The target is a SecDF P1 head subdomain domain-containing protein from Mycobacteriaceae, possibly just one domain of it: MVHRFSARGAAAWLGSAGLLAAALCGCQQAHKPAPPTSSTTAPPGTTAPPPPPPPVVKIAPLPVRPVTKSQPTTPAVKCPATDPNAPVKPTDALTTCDIGRTTVYTLGPETTQLGLLRVDPPKALTADYYELTLVLDPPSAAAWAAFTGAHLQDHVAFLRDNMVLEAPIIEQPATSGRIVLTTQTAQSAAQLAQLVGRPG

The starting binder is an antibody Fv: VH: EVQLLESGGGLVQPGGSLRLSCAASGFKFSNYDMSWVRQAPGKGLEWVSAIGEFSDETYYADSVKGRFTISRDNSKNTLYLQMNSLRDEDTAVYYCAKFSQHGHSLFFSDWGQGTLVTVSS VL: DIQMTQSPSSLSASVGDRVTITCQASQDISIFLNWYQQRPGKAPKLLIFEASKLQTGVPSRFSGSGSGTDFTFTISSLQPEDIATYYCQQSYELPFTFGQGTKLEIK

Backbone model:
């Protein structure tokens, strides 16, 4: 079992959730995507109407919850079962695991949900360390900057399907409009990108 | 503004015991993992022990395992190291250190000034 | 345990010189390497984490690079206040281990 003081366990989703990416990319100004201009920039063909634009797929918002406790999974400390007949509300506390099922988290109610413009393709920093960049929409970027500035040194978690994606401590205000997740294989990076980018 | 202040060092005979304390301020102590790192006179740095933010995980260097116990009291913002069965090779300045992380990287972001433990017969 | 070997063990340089210190790990540690400065009689201070990332408040003349087993620490223009011993440290796995240190003096 990978313990929280080992970066080695982060190499596979099987062994890592306790050592987390700084979710906060505070050192680079995010390149704002141009707002989608509803420009119908069809070639000038004067005889036929332009084709309709392709549908825009909206990414599901990213919930954020405070971490009140964490502990490694063991044979005696297991990930909680999900009850589909009693779904956990945003206003409820939540006890759940990370995706890798290596850590059990006790989480408070949702503090916010973050809207995403896109999830960039995974980027290899080295052969065994990958970044996944989540680009926040402008209202969420502003809200997240304000929240992180007011909650320095708070322990928070990002979730999908009530599973913890990462649970960083806020070390500085997040003003870039981006959240960076990390993992240690190309396969786990692709799986995380697919999960985070799920349509809402 | 992170401050870590060690105390409890001193002169002790081999086989003796000491309890080190580290008073923390300027950060939310209960949200951070903590560590002890030591430095023998004229020598390099040696990691001694680490403790998780919730006190549910403790780790020790082999040289101190079974003799030293790391603990914390989050209500007092204080880290402790109970050192038993002390040996001459335990003579060192003991530093309290705060972890921070970025991604999967852990590092000692802040250090105290250290407290000297001398084990001498 | 992962052994960290620094080179050189000591060096003297003049103000304004470019100084380079190397650190070699006994196994692949990816990018999980940190650099610390310890001025005489003082506690260590973090300069660089994650091989190349500069800690807040650290002057830009300090830099780090490398991955795997071979890492480099550079001072682009040595200043008088940079007299210190420099340590690399791996954070890839327990026990965390430090290089033996590099003592830097001004000529």
């Amino acid at each position: 079992m990978v313990h929280r003081f080992s970066a080695r366990g982060a190499a596979a989703w099987l062994g890592s959730a306790g050592l987390l990416a700084a979710a906060l990319c505070g050192c680079q100004q995010a390149h704002k995507p141009a707002p989608p201009t509803s420009s119908t920039t069809a070639p000038p063909g004067t005889t036929a109407p332009p084709p309709p634009p392709p549908p825009v797929v909206k990414i599901a918002p990213l919930p954020v919850r405070p971490v009140t406790k964490s502990q490694p999974t063991t044979p005696a400390v297991k990930c909680p079962a999900t009850d589909p007949n009693a779904p956990v509300k945003p206003t409820d506390a939540l006890t759940t695991c990370d995706i890798g099922r290596t850590t059990v988290y006790t989480l408070g109610p949702e503090t916010t949900q973050l809207g995403l413009l896109r999830v960039d393709p995974p980027k290899a920093l080295t052969a065994d360390y990958y970044e996944l960049t989540l680009v926040l929409d402008p209202p969420s970027a502003a809200a997240w900057a304000a929240f992180t500035g007011a909650h320095l040194q708070d322990h928070v978690a990002f979730l999908r399907d009530n599973m913890v994606l990462e649970a960083p401590i806020i070390e500085q205000p997040a003003t870039s409009g981006r959240i960076v997740l990390t993992t240690q294989t190309a396969q786990s990076a692709a799986q995380l990108a697919q999960l985070v980018g799920r349509p809402g | 503004e992170v401050q870590l202040l060690e105390s409890g060092g001193g002169l002790v005979q081999p086989g003796g015991s000491l309890r080190l304390s580290c008073a923390a301020s300027g950060f939310k102590f209960s949200n951070y993992d903590m560590s002890w790192v030591r430095q023998a006179p004229g020598k390099g740095l040696e990691w001694v022990s680490a403790i998780g933010e919730f006190s549910d995980e403790t780790y020790y260097a082999d040289s101190v395992k079974g003799r030293f116990t790391i603990s914390r009291d989050n209500s007092k913002n204080t880290l402790y190291l109970q050192m038993n069965s002390l040996r001459d090779e335990d003579t060192a300045v003991y530093y309290c250190a705060k972890f921070s992380q970025h991604g999967h990287s852990l590092f000692f972001s802040d250090w105290g000034q250290g407290t000297l433990v001398t084990v001498s017969s | 345990d992962i052994q960290m070997t620094q080179s050189p063990s000591s060096l003297s340089a003049s103000v304004g010189d470019r100084v380079t210190i190397t650190c070699q790990a006994s196994q692949d540690i990816s990018i999980f390497l940190n650099w610390y400065q310890q001025r005489p009689g003082k506690a260590p201070k973090l300069l660089i984490f994650e091989a190349s990332k500069l800690q807040t408040g650290v002057p830009s003349r300090f830099s780090g690079s490398g991955s795997g087993t071979d890492f480099t620490f550079t001072i682009s223009s040595l200043q008088p206040e940079d007299i210190a011993t420099y340590y690399c440290q791996q954070s890839y796995e327990l026990p965390f281990t430090f290089g033996q240190g590099t003592k830097l003096e001004i000529k």

The site spans several stretches of the target. Near its N-terminus, His3 through Arg8 lie against both antibody chains, with Phe5 surrounded by VH and VL side chains. VL also meets Thr126, Asp128 and Tyr129, while CDR-H3 reaches Tyr129 and Thr182. CDR-H2 rests on the strand from Thr68 to Pro72, and CDR-H1 faces Gln153, Asp154, Ile169 and Glu171.

Nothing here comes from the lab: both the structures and the effect of each change are computed. Each variant is built on the best design so far, the incumbent, and compared with it. Residues are numbered sequentially along each chain, without an antibody numbering scheme.

## Variant 1: VH S100R

VH Ser100, in CDR-H3, only grazes the target's Glu171. Replacing it with a long, positively charged arginine leaves the ranking about the same, so the starting design stays the incumbent.

Arg100 packs against Glu171, and VH Glu57 picks up a contact with the target's Phe5. No salt bridge to Glu171 appears, which may be why the opposite charges bring no benefit.

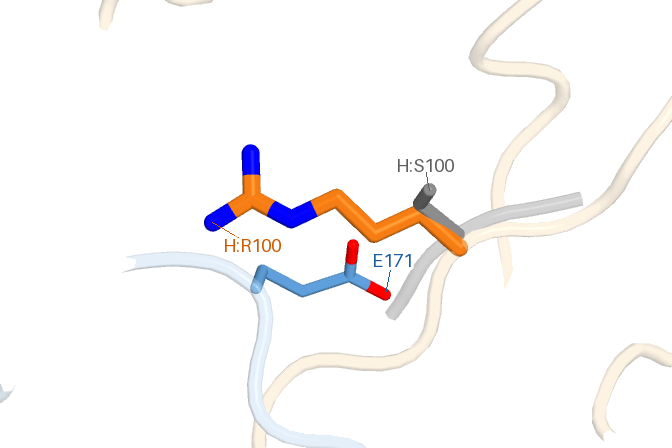
VH S100R beside Glu171, with the old side chain in gray, the new one in orange and the target in blue. Throughout, dashed lines are the polar contacts of just the one model drawn; the text follows the consensus of the predictions, so the two can differ.

## Variant 2: VH E57R

In CDR-H2, VH Glu57 forms a salt bridge with the target's Arg4 and packs against Pro72. This variant reverses its charge. It scores far below the incumbent and is dropped.

The complex can no longer be modelled with confidence, so there are no new contacts to read. The likely trouble is that attraction to Arg4 has turned into repulsion.

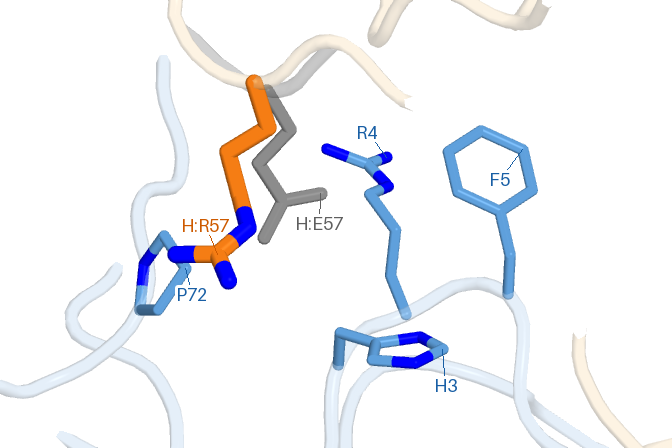
VH E57R laid onto the earlier design's pose, with the target's His3, Arg4, Phe5 and Pro72.

## Variant 3: VH E57Q and VH L106M

Here VH Glu57, the partner of the target's Arg4, becomes a neutral glutamine of similar shape. VH Leu106, which lies against the target's Phe5 from CDR-H3, becomes methionine. The pair is predicted to weaken binding greatly, and neither change is kept.

Again, no reliable pose emerges. Both substitutions at position 57 remove the negative charge, which suggests that it matters, but the methionine could share the blame.

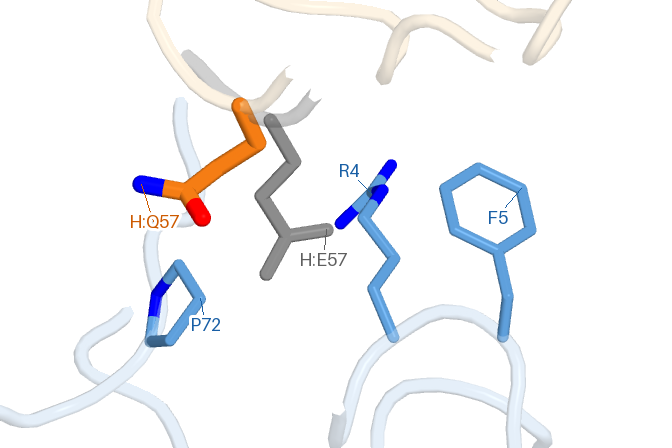
VH E57Q with the target's Arg4, Phe5 and Pro72.

## Variant 4: VL L94P

VL Leu94 in CDR-L3 packs against the target's His3 and Phe5. With proline in its place, the design ranks far worse, and the incumbent stands.

The placement of the antibody becomes uncertain. Proline has less reach than leucine and restricts the backbone, so it may both uncover Phe5 and distort a loop whose neighboring residues engage the target's Ala7 and Arg8.

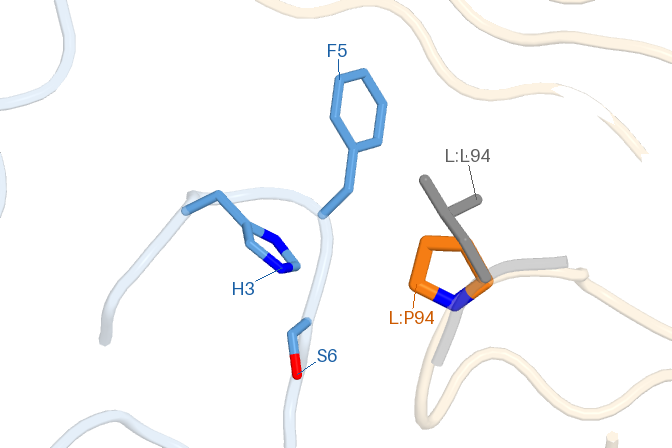
VL L94P next to the target's His3, Phe5 and Ser6.

## Variant 5: VH F54R

The ring of VH Phe54, in CDR-H2, lies along the target's Thr68, Lys69 and Ser70. Swapping it for arginine is expected to hurt badly, so the phenylalanine stays.

The prediction offers no trustworthy arrangement to inspect. Plausibly, a flat nonpolar ring suits this strand better than a flexible positive side chain, especially with Lys69 close by.

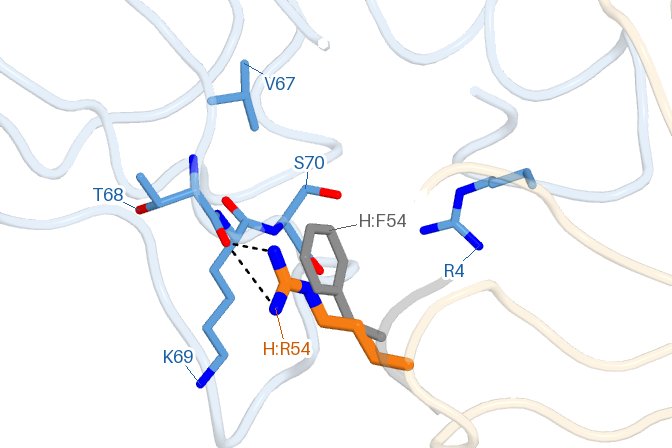
VH F54R with the target's Arg4 and Val67 through Ser70.

## Variant 6: VH G26Y and VH K28G

Both changes fall in CDR-H1. VH Gly26 just brushes the target's Gln153. VH Lys28 packs against Gln153, hydrogen-bonds to it through its own backbone and forms a salt bridge with Asp154. The variant scores far below the incumbent and is discarded.

No dependable pose is found. Removing the lysine side chain is a natural suspect, since glycine can supply neither its charge nor its packing. A bulky tyrosine at 26 could also disturb the loop, and the two effects cannot be separated.

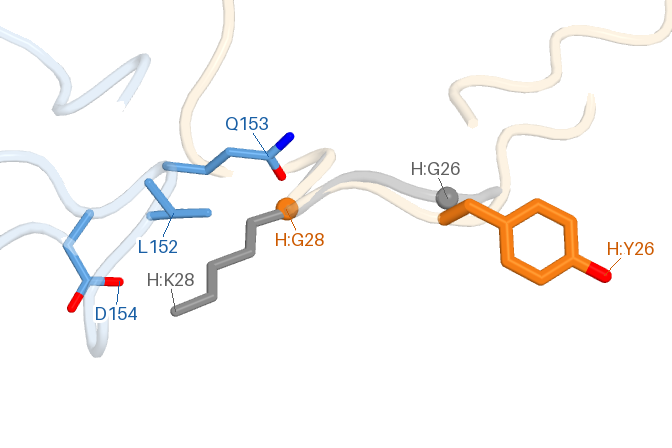
VH K28G and G26Y laid onto the earlier design's pose, with the target's Leu152, Gln153 and Asp154.

## Variant 7: VL I31L

VL Ile31 in CDR-L1 rests on the target's Thr126 and Tyr129. Leucine has the same atoms but branches one carbon farther from the backbone. This variant ranks better and becomes the incumbent.

Leu31 keeps both contacts and also reaches the target's Leu125. The gain probably comes from shape, with the shifted branch covering more of this largely nonpolar patch.

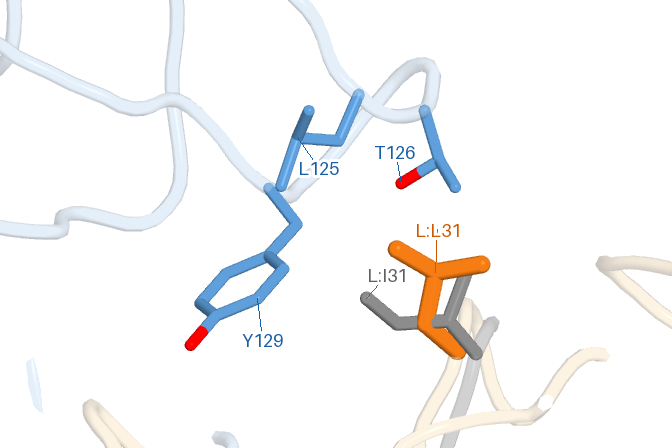
VL I31L against the target's Leu125, Thr126 and Tyr129.

## Variant 8: VL F32L and VL F96Y

VL Phe32 contacts the target's Ala7 and Tyr129, while VL Phe96 sits against Phe5. The first becomes a smaller leucine and the second gains a hydroxyl. Together they are predicted to weaken binding, and both are left behind.

Leu32 loses Tyr129 and hardly reaches Ala7. Tyr96 keeps its packing and adds a hydrogen bond to the Phe5 backbone, while VL Glu50 now packs against Tyr129 and hydrogen-bonds to it. The lost ring at 32 may outweigh these additions, though neither change is tested alone.

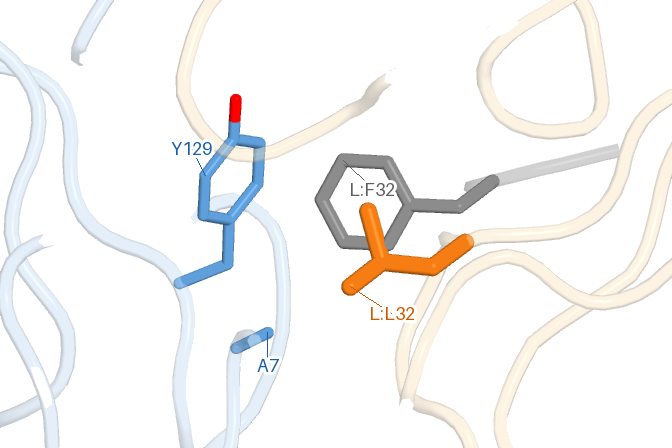
VL F32L with the target's Ala7 and Tyr129.

## Variant 9: VH H104L

VH His104 in CDR-H3 touches the target's Ala7, Tyr129 and Thr182. It hydrogen-bonds to Thr182 and, through its backbone, to Tyr129. Leucine at this position scores above the incumbent and is carried forward alongside VL I31L.

Leu104 gives up the Ala7 contact and the hydrogen bond to Thr182, but keeps the backbone bond and packs across Tyr129, Thr182, Thr183 and Gln184. Elsewhere, VL Glu50 engages Tyr129, the VL Tyr92 backbone bonds to the target's Ser6, and VL Asp28 is no longer close to the like-charged Asp128. Broader packing seems worth more than histidine's polar contact, although these accompanying adjustments may contribute.

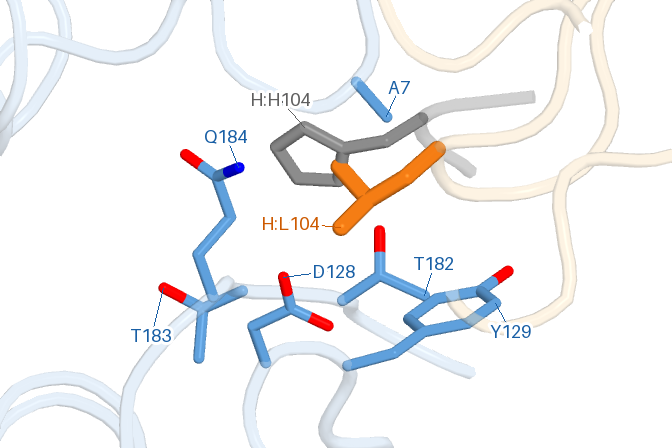
VH H104L among the target's Ala7, Asp128, Tyr129, Thr182, Thr183 and Gln184.

## Variant 10: VL F96W

VL Phe96, the CDR-L3 ring that meets the target's Phe5, is enlarged to tryptophan. The ranking is essentially unchanged, and the incumbent keeps its phenylalanine.

Trp96 packs against Phe5 and finds no new partner. There appears to be room for a larger ring, but little to gain from it.

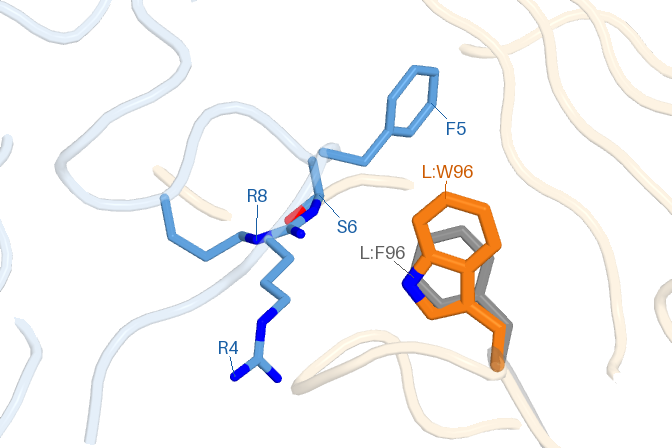
VL F96W near the target's Arg4, Phe5, Ser6 and Arg8.

## Variant 11: VH L106K and VL Y92R

This variant adds a positive charge to each chain. VH Leu106 packs against the target's Phe5. VL Tyr92 leans on the target's Arg8, and its backbone hydrogen-bonds to Ser6, Ala7 and Arg8. The combination is predicted to strengthen binding, so both changes join the incumbent.

Arg92 retains the backbone bond to Ala7, drops the other contacts and forms a salt bridge with the target's Asp128. Lys106 still lies against Phe5, presumably through the hydrocarbon part of its side chain. Each also sits near a like charge, Arg92 by Arg8 and Lys106 by Arg4. The new salt bridge may more than pay for this, but the credit belongs to the pair.

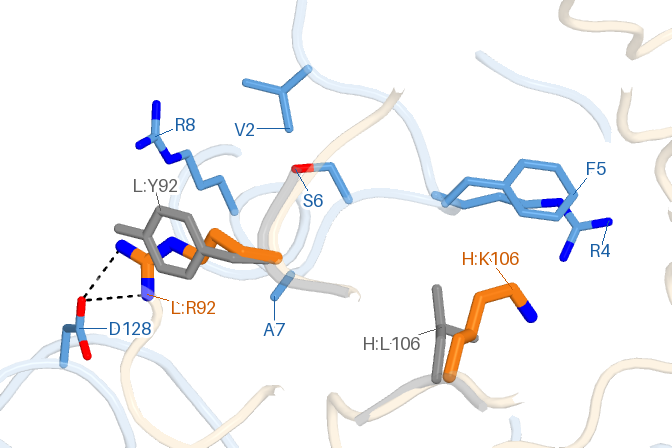
VL Y92R and VH L106K with target residues including Arg4, Phe5, Ala7, Arg8 and Asp128.

## Variant 12: VH G52P

VH Gly52 in CDR-H2 makes only glancing contact with the target's Arg4 and Phe5. A rigid proline here scores about level with the incumbent and is not adopted.

Pro52 packs against Arg4, which loses its salt bridge with VH Glu57 but is also no longer close to VH Lys106. These effects may cancel. Evidently the salt bridge can go without penalty in this setting, so it may not fully explain the earlier results at position 57.

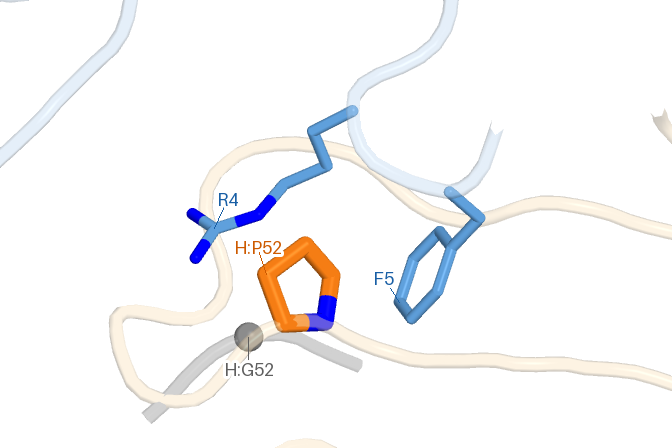
VH G52P beside the target's Arg4 and Phe5.

## Variant 13: VH S55T

VH Ser55, also in CDR-H2, has no consistent contact with the target. Adding a methyl group to make threonine is expected neither to help nor to hurt, and the incumbent remains.

Thr55 also stays clear of the target. Its neighbor VH Phe54 gains a contact with the target's Gln71, apparently too minor to matter.

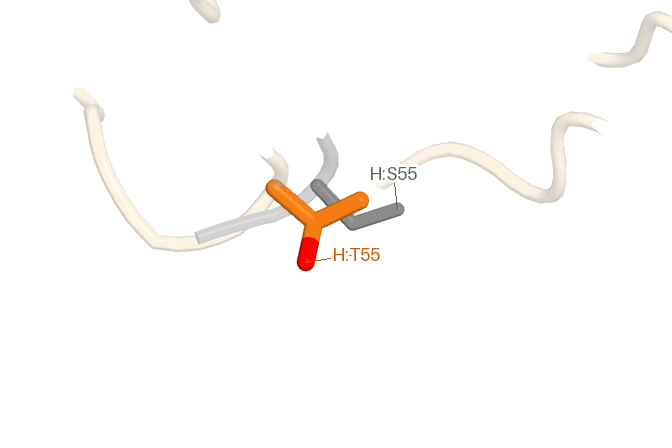
VH S55T, with no target residue close enough to be drawn.

## Variant 14: VH G26I

VH Gly26, at the fringe of the target's Gln153, becomes isoleucine, this time with VH Lys28 intact. The variant ranks about the same and does not displace the incumbent.

Ile26 still only skims Gln153. The pose shifts: VL Phe32 and VL Arg92 lose their contacts with the target's Ala7, and VH Lys106 moves away from Arg4. These contacts do not clearly explain the tie. Position 26 can take a side chain, which points toward the loss of Lys28 in variant 6 without clearing tyrosine.

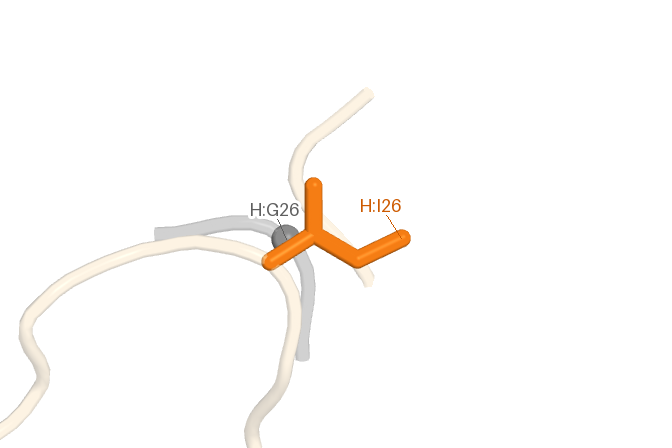
VH G26I, with no target residue near enough to appear.

## What this target wants

The overall best is variant 11, carrying VH H104L, VH L106K, VL I31L and VL Y92R. It ranks far better than the start and has a confidently predicted interface, though whether it really binds is unknown.

Its sequence is: VH: EVQLLESGGGLVQPGGSLRLSCAASGFKFSNYDMSWVRQAPGKGLEWVSAIGEFSDETYYADSVKGRFTISRDNSKNTLYLQMNSLRDEDTAVYYCAKFSQHGLSKFFSDWGQGTLVTVSS VL: DIQMTQSPSSLSASVGDRVTITCQASQDISLFLNWYQQRPGKAPKLLIFEASKLQTGVPSRFSGSGSGTDFTFTISSLQPEDIATYYCQQSRELPFTFGQGTKLEIK

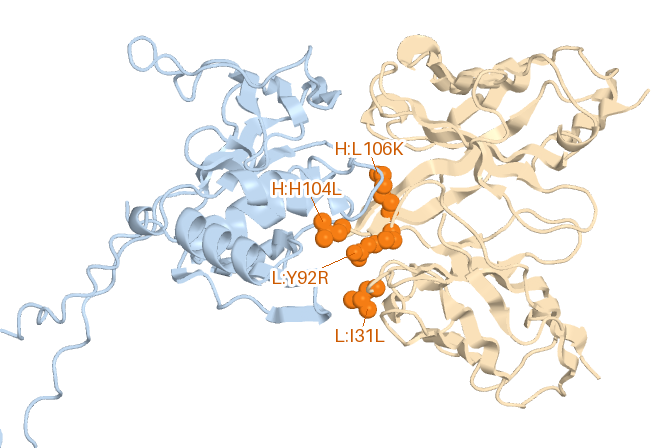
The whole final complex, with the target in pale blue, the binder in pale orange and the side chains that differ from the start as orange spheres.

The predictions favor keeping the target's Phe5 enclosed, here by VH Asp33, Ala50, Tyr59, Phe99 and Lys106 and by VL Leu94 and Phe96. Around the target's Tyr129, they favor nonpolar side chains that fit closely: leucine at VL 31 and VH 104, and probably an aromatic ring at VL 32. VH 54 does better with phenylalanine along the Thr68 to Ser70 strand.

Charged residues in the best model mostly have a specific partner. VH Asp33 and Glu57 meet the target's Arg4, VL Glu93 meets Arg8, VH Lys28 meets Asp154, and VL Arg92, favored together with VH Lys106, meets Asp128.

The changes to avoid, by these predictions, are arginine at VH 54 or 57 and proline at VL 94. Neutralizing VH Glu57, removing the VH Lys28 side chain and shrinking VL Phe32 also look risky, though each is seen only in combination. Extra bulk at VH 26, 52, 55 or 100, or at VL 96, brings no predicted gain in the forms tried.